User: How does this starting minibinder sit on its target, an AraC family transcriptional regulator?

Target: MIVYMNEHFRDPNLTIAKIAESSGYSLSHFSKAFKLYMGHSPISHLNRLRLSEARYLLHTTHLPFKEIALQCGFKNISTFTESFKQSIGILPKDYRKKYQTALVN

Starting binder: SPAEARLLLMAQVIIAYMRVRESGKLPSPEDREALRRYVELYEEAPDFGIDPEYAEKFARFARRVLSQ

In silico complex, binder last:
């Protein structure tokens, strides 16, 4: 079960459908409740969590941007870069330059 | 992935909340475990990616339920 769930986490639509099904709620009912309480759809929320994880890795590591994109579940570096800029307002490279100085020893 | 794990946890917390509100009954052991994990994460509190008011609302709910 855990291995199967890990294999499907890269498809957010499948992940959300599986969660709703296992809970006994229709996908429609669950998505509406999720949006009511979380302020955005389950898929939008997953994207925000992926970008939050990316900010953490940009802040705390020297990992290449391609590696960060893959670790956070983005399909490729282009999708990651676009999503990051659209949500955060600056490119991942500029974010790292601005905030990573706190980690320099 | 940490993002998928957090999505799953938040989904479980919302489901637990809905079940308690709809039934008026104490949560199942599985629902209690999800709420306990949520409180732990909330108290260690990096960014949840949600409105802080809702994050706090669920923490208060979880603490109240877990104290019963």
């Amino acid at each position: 079960m855990i291995v199967y769930m890990n294999e499907h986490f890269r498809d957010p639509n499948l992940t959300i459908a599986k969660i709703a099904e296992s809970s006994g709620y229709s996908l429609s009912h669950f998505s509406k409740a999720f949006k009511l309480y979380m302020g955005h759809s389950p898929i939008s929320h997953l994207n925000r969590l992926r970008l939050s994880e990316a900010r953490y890795l940009l802040h705390t590591t020297h990992l290449p941007f391609k590696e960060i994109a893959l670790q956070c579940g983005f399909k490729n570096i282009s999708t990651f870069t676009e999503s990051f800029k659209q949500s955060i307002g600056i490119l991942p490279k500029d974010y790292r330059k601005k905030y990573q100085t706190a980690l320099v020893n | 992935s940490p993002a998928e794990a957090r999505l799953l946890l938040m989904a479980q917390v919302i489901i637990a909340y809905m079940r308690v509100r709809e039934s008026g009954k104490l949560p199942s052991p599985e629902d209690r475990e999800a709420l306990r994990r949520y409180v732990e994460l909330y108290e260690e509190a990096p960014d949840f990616g949600i409105d802080p008011e809702y994050a706090e609302k669920f923490a208060r709910f979880a603490r109240r339920v877990l104290s019963q």

Model: Its first helix lies along a largely hydrophobic surface, with binder Leu7 against target Ile16, Phe34 and Leu46. A loop and the third helix add contacts around target Tyr37, Met38 and His45. All structures and outcomes here are computed, with no experimental check.

User: What happens with P2L/Y54E?

Model: The pair is expected to hurt. In the third helix, binder Tyr54 rests on target Tyr37 and hydrogen-bonds to Leu36's backbone, whereas glutamate only grazes Tyr37, perhaps suiting that aromatic surface poorly. Binder position 2 remains marginal.

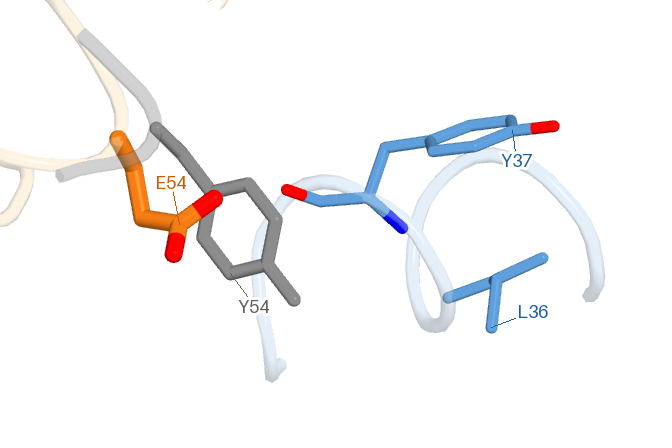
Y54E near target Leu36 and Tyr37, with the old side chain gray, the new one orange and target residues blue. Only one of the repeated predictions is pictured each time, with dashes for its possible hydrogen bonds; the text counts only contacts that most of the models share.

User: And E22N/F48W?

Model: Little change is expected. Binder Asn22, in the first helix, keeps glutamate's hydrogen bond to target Tyr25 but loses its packing. In the loop, binder Trp48 gains a backbone hydrogen bond to target His45, without evident benefit.

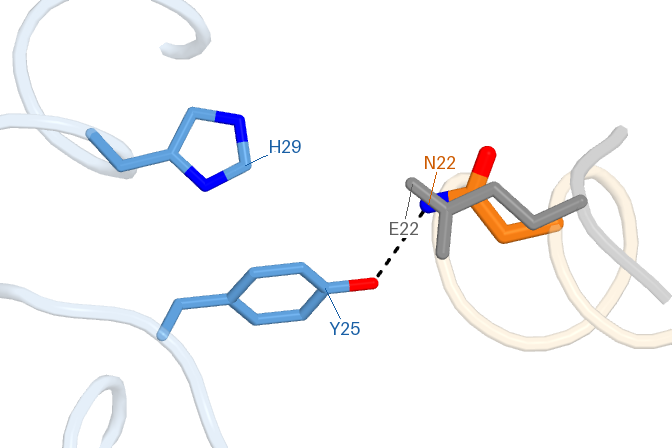
E22N beside target Tyr25 and His29.

User: What about M10L/D47E?

Model: This candidate should be about even with the start. Binder Leu10, in the first helix, adds target Phe34 and His45 to methionine's Met38 contact. However, binder Glu47 loses aspartate's faint contact with target Ser52 and Arg55, and binder Ile50 leaves target Met38.

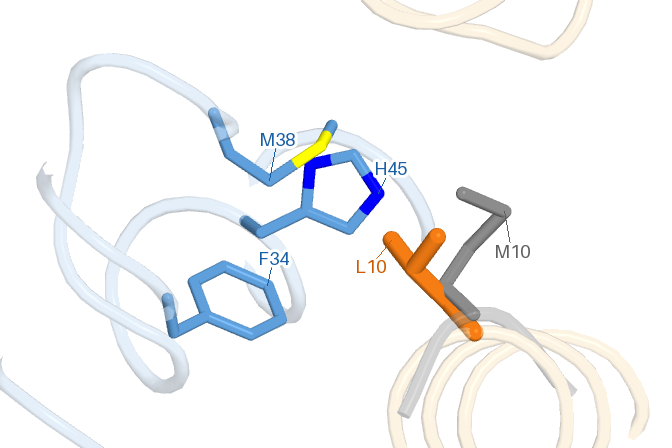
M10L among target Phe34, Met38 and His45.

User: How does E4F/Y17F fare?

Model: It is expected neither to help nor to hurt. Early in the first helix, binder Phe4 trades glutamate's salt bridge with target Arg50 for packing on Pro12, Thr15 and Leu46. Binder Phe17 meets target Tyr37 as tyrosine does.

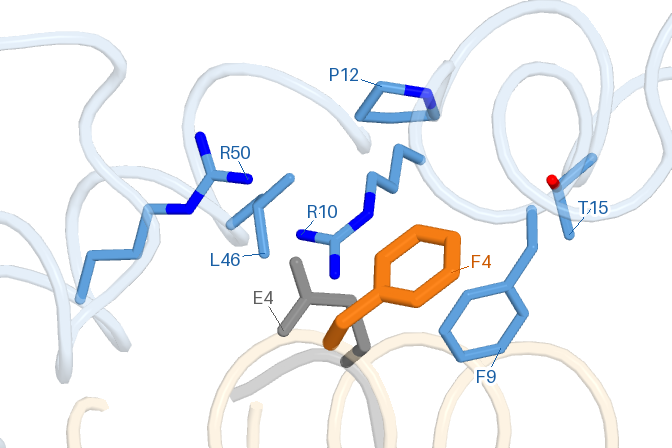
E4F near target Pro12, Thr15, Leu46 and Arg50.

User: And L7A/Y54D?

Model: These swaps are expected to hurt badly, and no reliable binding arrangement emerges. Alanine probably cannot fill binder Leu7's hydrophobic site, while aspartate replaces the ring lying against target Tyr37. Either could be responsible.

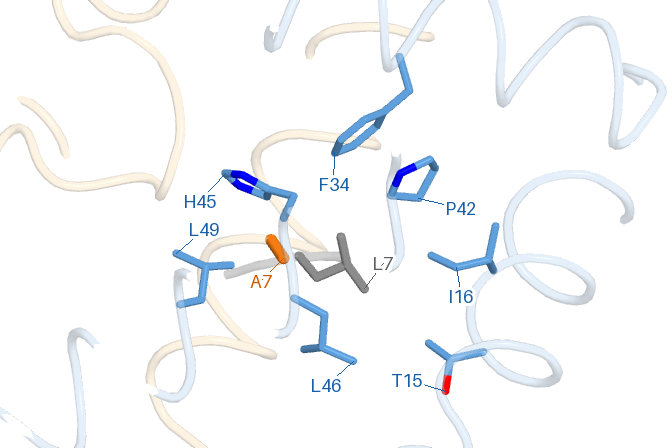
L7A overlaid on the earlier pose, near target Ile16, Phe34 and Leu46.

User: What does F48I/Y54I do?

Model: It is expected to help, and becomes the best design so far. Binder Ile54 gives up tyrosine's contacts to lie against target Met38, plausibly a good hydrophobic match. Binder Glu22 switches its hydrogen bond from target Tyr25 to Tyr37. Binder position 48 still only brushes target Leu49, though neither swap is tested alone.

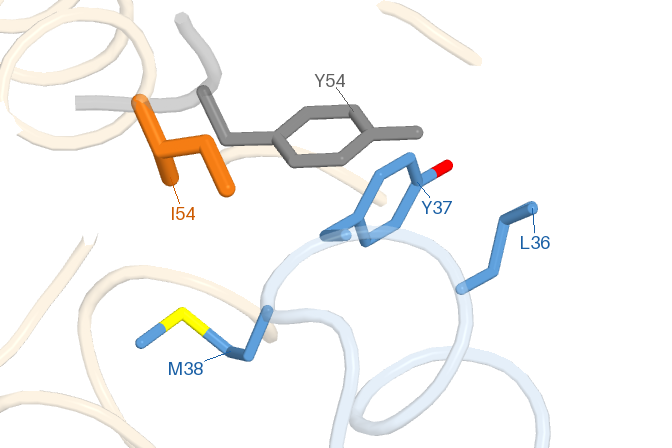
Y54I beside target Leu36, Tyr37 and Met38.

User: From there, what about L7I/I54L?

Model: Expect it to hurt considerably. Binder Ile7 keeps target His45 and Leu46 and picks up Leu49, but loses Phe9, Ile16, Phe34 and Pro42. Binder Leu54 still meets target Met38. That suggests isoleucine, which branches close to the backbone, fits position 7 poorly despite matching leucine's size.

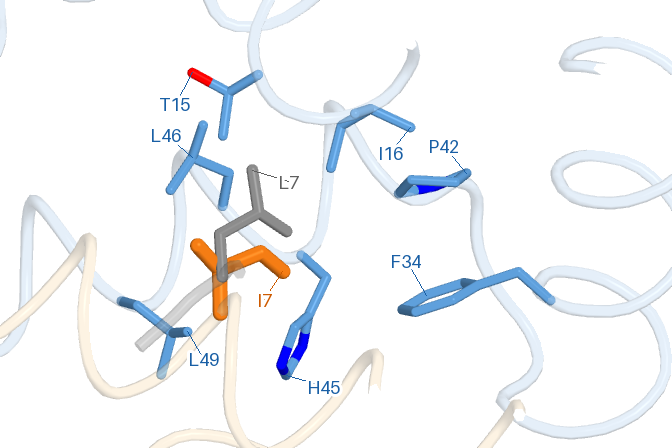
L7I among target Ile16, Phe34, Pro42 and Leu46.

User: And E4M/R19W/E22L?

Model: Together they are expected to hurt a great deal. Binder Met4 exchanges the salt bridge to target Arg50 for packing on Pro12 and Leu46. Further along the helix, binder Trp19 and Leu22 merely skim target Tyr25, and glutamate's hydrogen bond to target Tyr37 disappears. Polar contacts may be lost for too little in return.

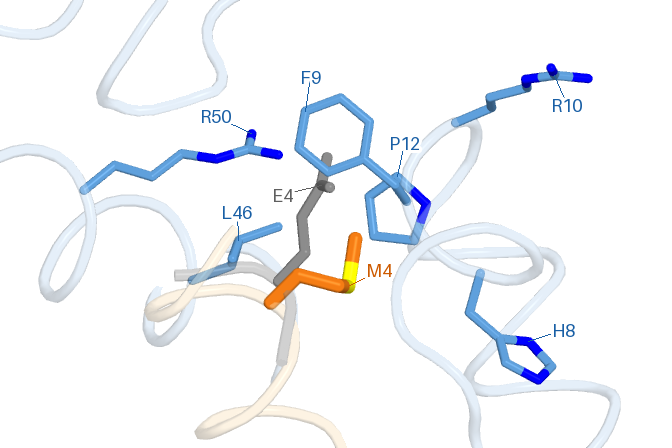
E4M near target Phe9, Pro12, Leu46 and Arg50.

User: How about E4W/A11G?

Model: This candidate is expected to hurt. Binder Trp4 covers target Phe9, Thr15 and Leu46, without the salt bridge. Binder Gly11 lacks the methyl group that alanine sets against target Phe30, and its flexibility may also loosen the helix.

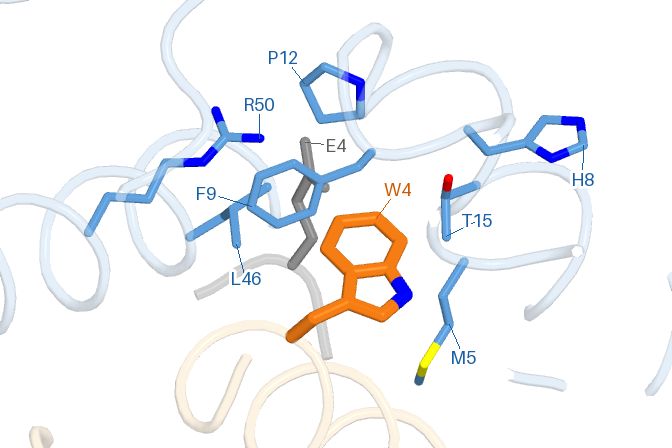
E4W beside target Phe9, Thr15 and Leu46.

User: What comes of L7V/L8A/Y17Q?

Model: The swaps are expected to hurt severely, leaving no dependable model of the complex. Binder Leu7, Leu8 and Tyr17 all shrink, plausibly stripping hydrophobic cover from target Ile16, Ile19 and Tyr37 at once.

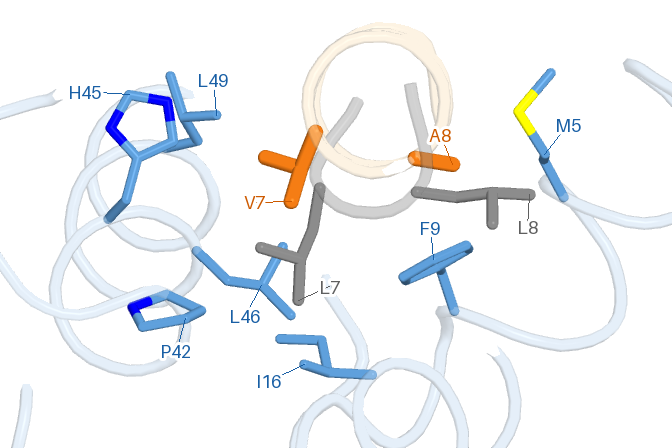
L7V and L8A near target Phe9, Ile16 and Leu46.

User: And E4F/I48L/I50L?

Model: This combination is expected to help and is now the best design so far. Binder Phe4 replaces the salt bridge with packing on target Pro12 and Thr15. In the loop, binder Leu48 gains a backbone hydrogen bond to target His45, Leu50 retains target Met38 and His45, and the unchanged Asp47 now bonds with target Ser52 and Arg55. Since E4F/Y17F is neutral, a better seated loop may matter here.

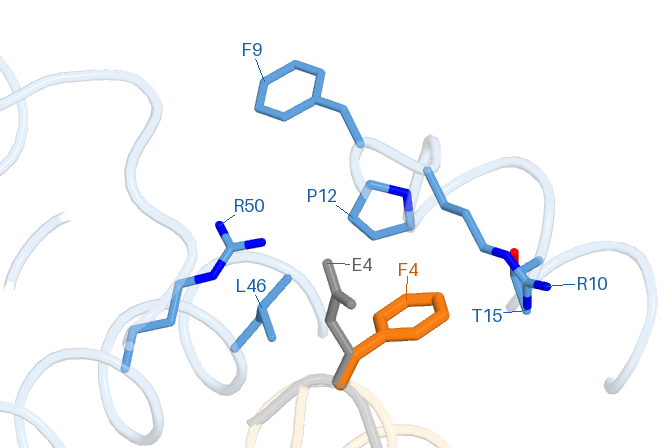
E4F near target Phe9, Pro12, Thr15 and Arg50.

User: What about P2T/M10L on top of that?

Model: The pair is expected to help, so it carries forward. Binder Thr2 makes a backbone hydrogen bond to target Glu53, where proline only packs, and binder Ser1 settles against target Cys72. Binder Leu10 adds target His45 to Phe34 and Met38. M10L brings no net gain alongside D47E, so its share is uncertain.

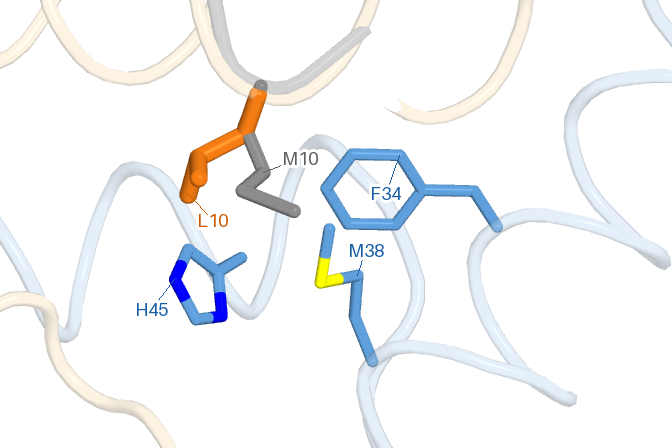
M10L against target Phe34, Met38 and His45.

User: How does L7Y/I14W do?

Model: It is expected to hurt heavily, and the binder finds no convincing placement. Binder Ile14 normally nestles against target Phe30, Tyr37 and Met38. Tryptophan there, together with tyrosine replacing binder Leu7, may overcrowd the helix face.

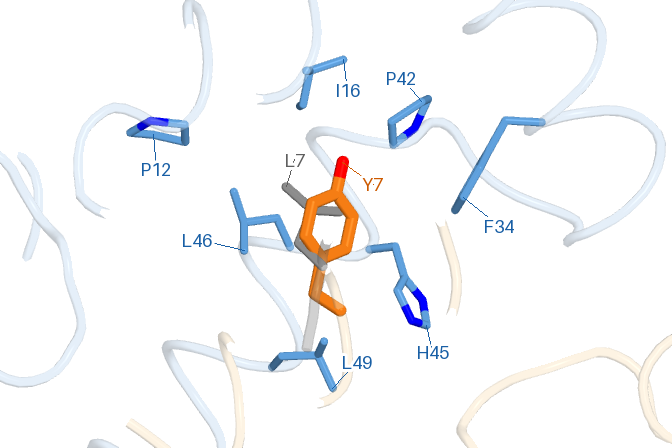
L7Y near target Ile16, Phe34, Pro42 and Leu46.

User: And A11T/I15E?

Model: These are also expected to hurt greatly. Binder Thr11 keeps target Phe30 and adds Ile19. Binder Glu15 hydrogen-bonds to target Ser23 and still meets Tyr25, but loses isoleucine's contact with Phe30. Polar groups probably suit this aromatic patch badly, and contacts at the binder's N-terminus slip too.

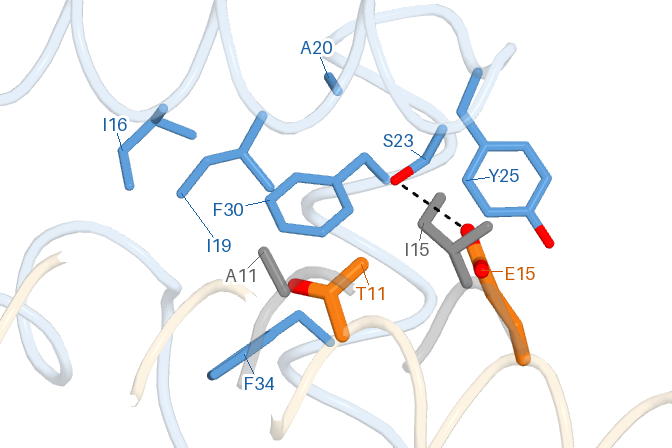
I15E and A11T near target Ile19, Ser23, Tyr25 and Phe30.

User: What about L7K/A11D/L48T?

Model: The candidate is expected to hurt sharply, with no trustworthy binding mode. Charges replace binder Leu7 and Ala11, which face target Phe34 and Phe30, and burying them is likely costly. The effect of binder Thr48 in the loop cannot be separated.

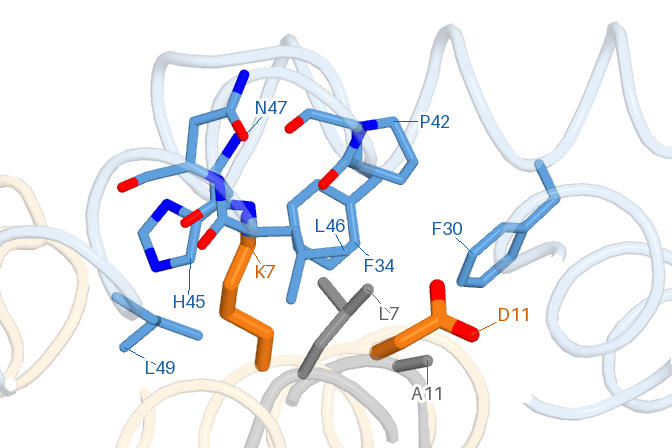
L7K and A11D overlaid on the earlier pose, near target Phe30, Phe34 and Leu46.

User: And L7Y/L50Q?

Model: It is expected to perform about like the best design so far, which stays. Binder Tyr7 keeps target Ile16, Pro42 and Leu46, trading Phe34 for Pro12. Binder Gln50 holds target Met38 but loses His45. Tyrosine can therefore fit, which points to Trp14, or the two bulky residues together, as the problem in L7Y/I14W.

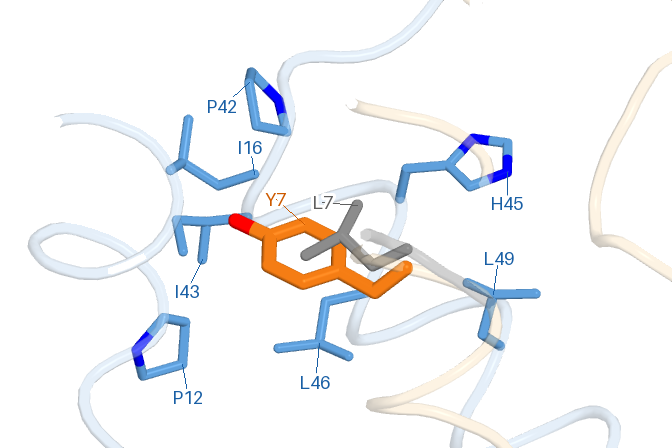
L7Y among target Pro12, Ile16, Pro42 and Leu46.

User: Which design is best overall?

Model: The one carrying P2T/E4F/M10L/F48L/I50L/Y54I. It is expected to do far better than the start, and its interface is predicted with confidence.

Final binder: STAFARLLLLAQVIIAYMRVRESGKLPSPEDREALRRYVELYEEAPDLGLDPEIAEKFARFARRVLSQ

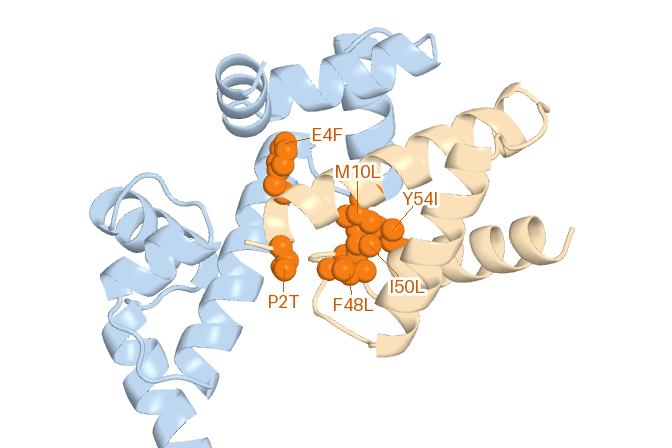
The final complex, with the target pale blue, the binder pale orange and side chains that differ from the start as orange spheres.

User: So what does this target want from a binder?

Model: The predictions favor a hydrophobic helix face, although every candidate combines swaps, so individual preferences are inferred. Binder position 7 suits leucine, or tolerates tyrosine, against target Ile16, Pro42 and Leu46. Around target Phe30, they favor a small Ala11 with Ile14 and Ile15 on the binder. Binder Phe4 covers target Pro12 and Thr15, while binder Leu10, Leu50 and Ile54 gather around target Met38.

Polar contacts sit at the edges: binder Ser1 and Thr2 with target Glu53, binder Glu22 with target Tyr37, and binder Asp47 with target Ser52 and Arg55.

The predictions argue against small, beta-branched or charged residues at binder position 7, glycine or polar residues at 11, tryptophan at 14, and acidic side chains at 15 or 54.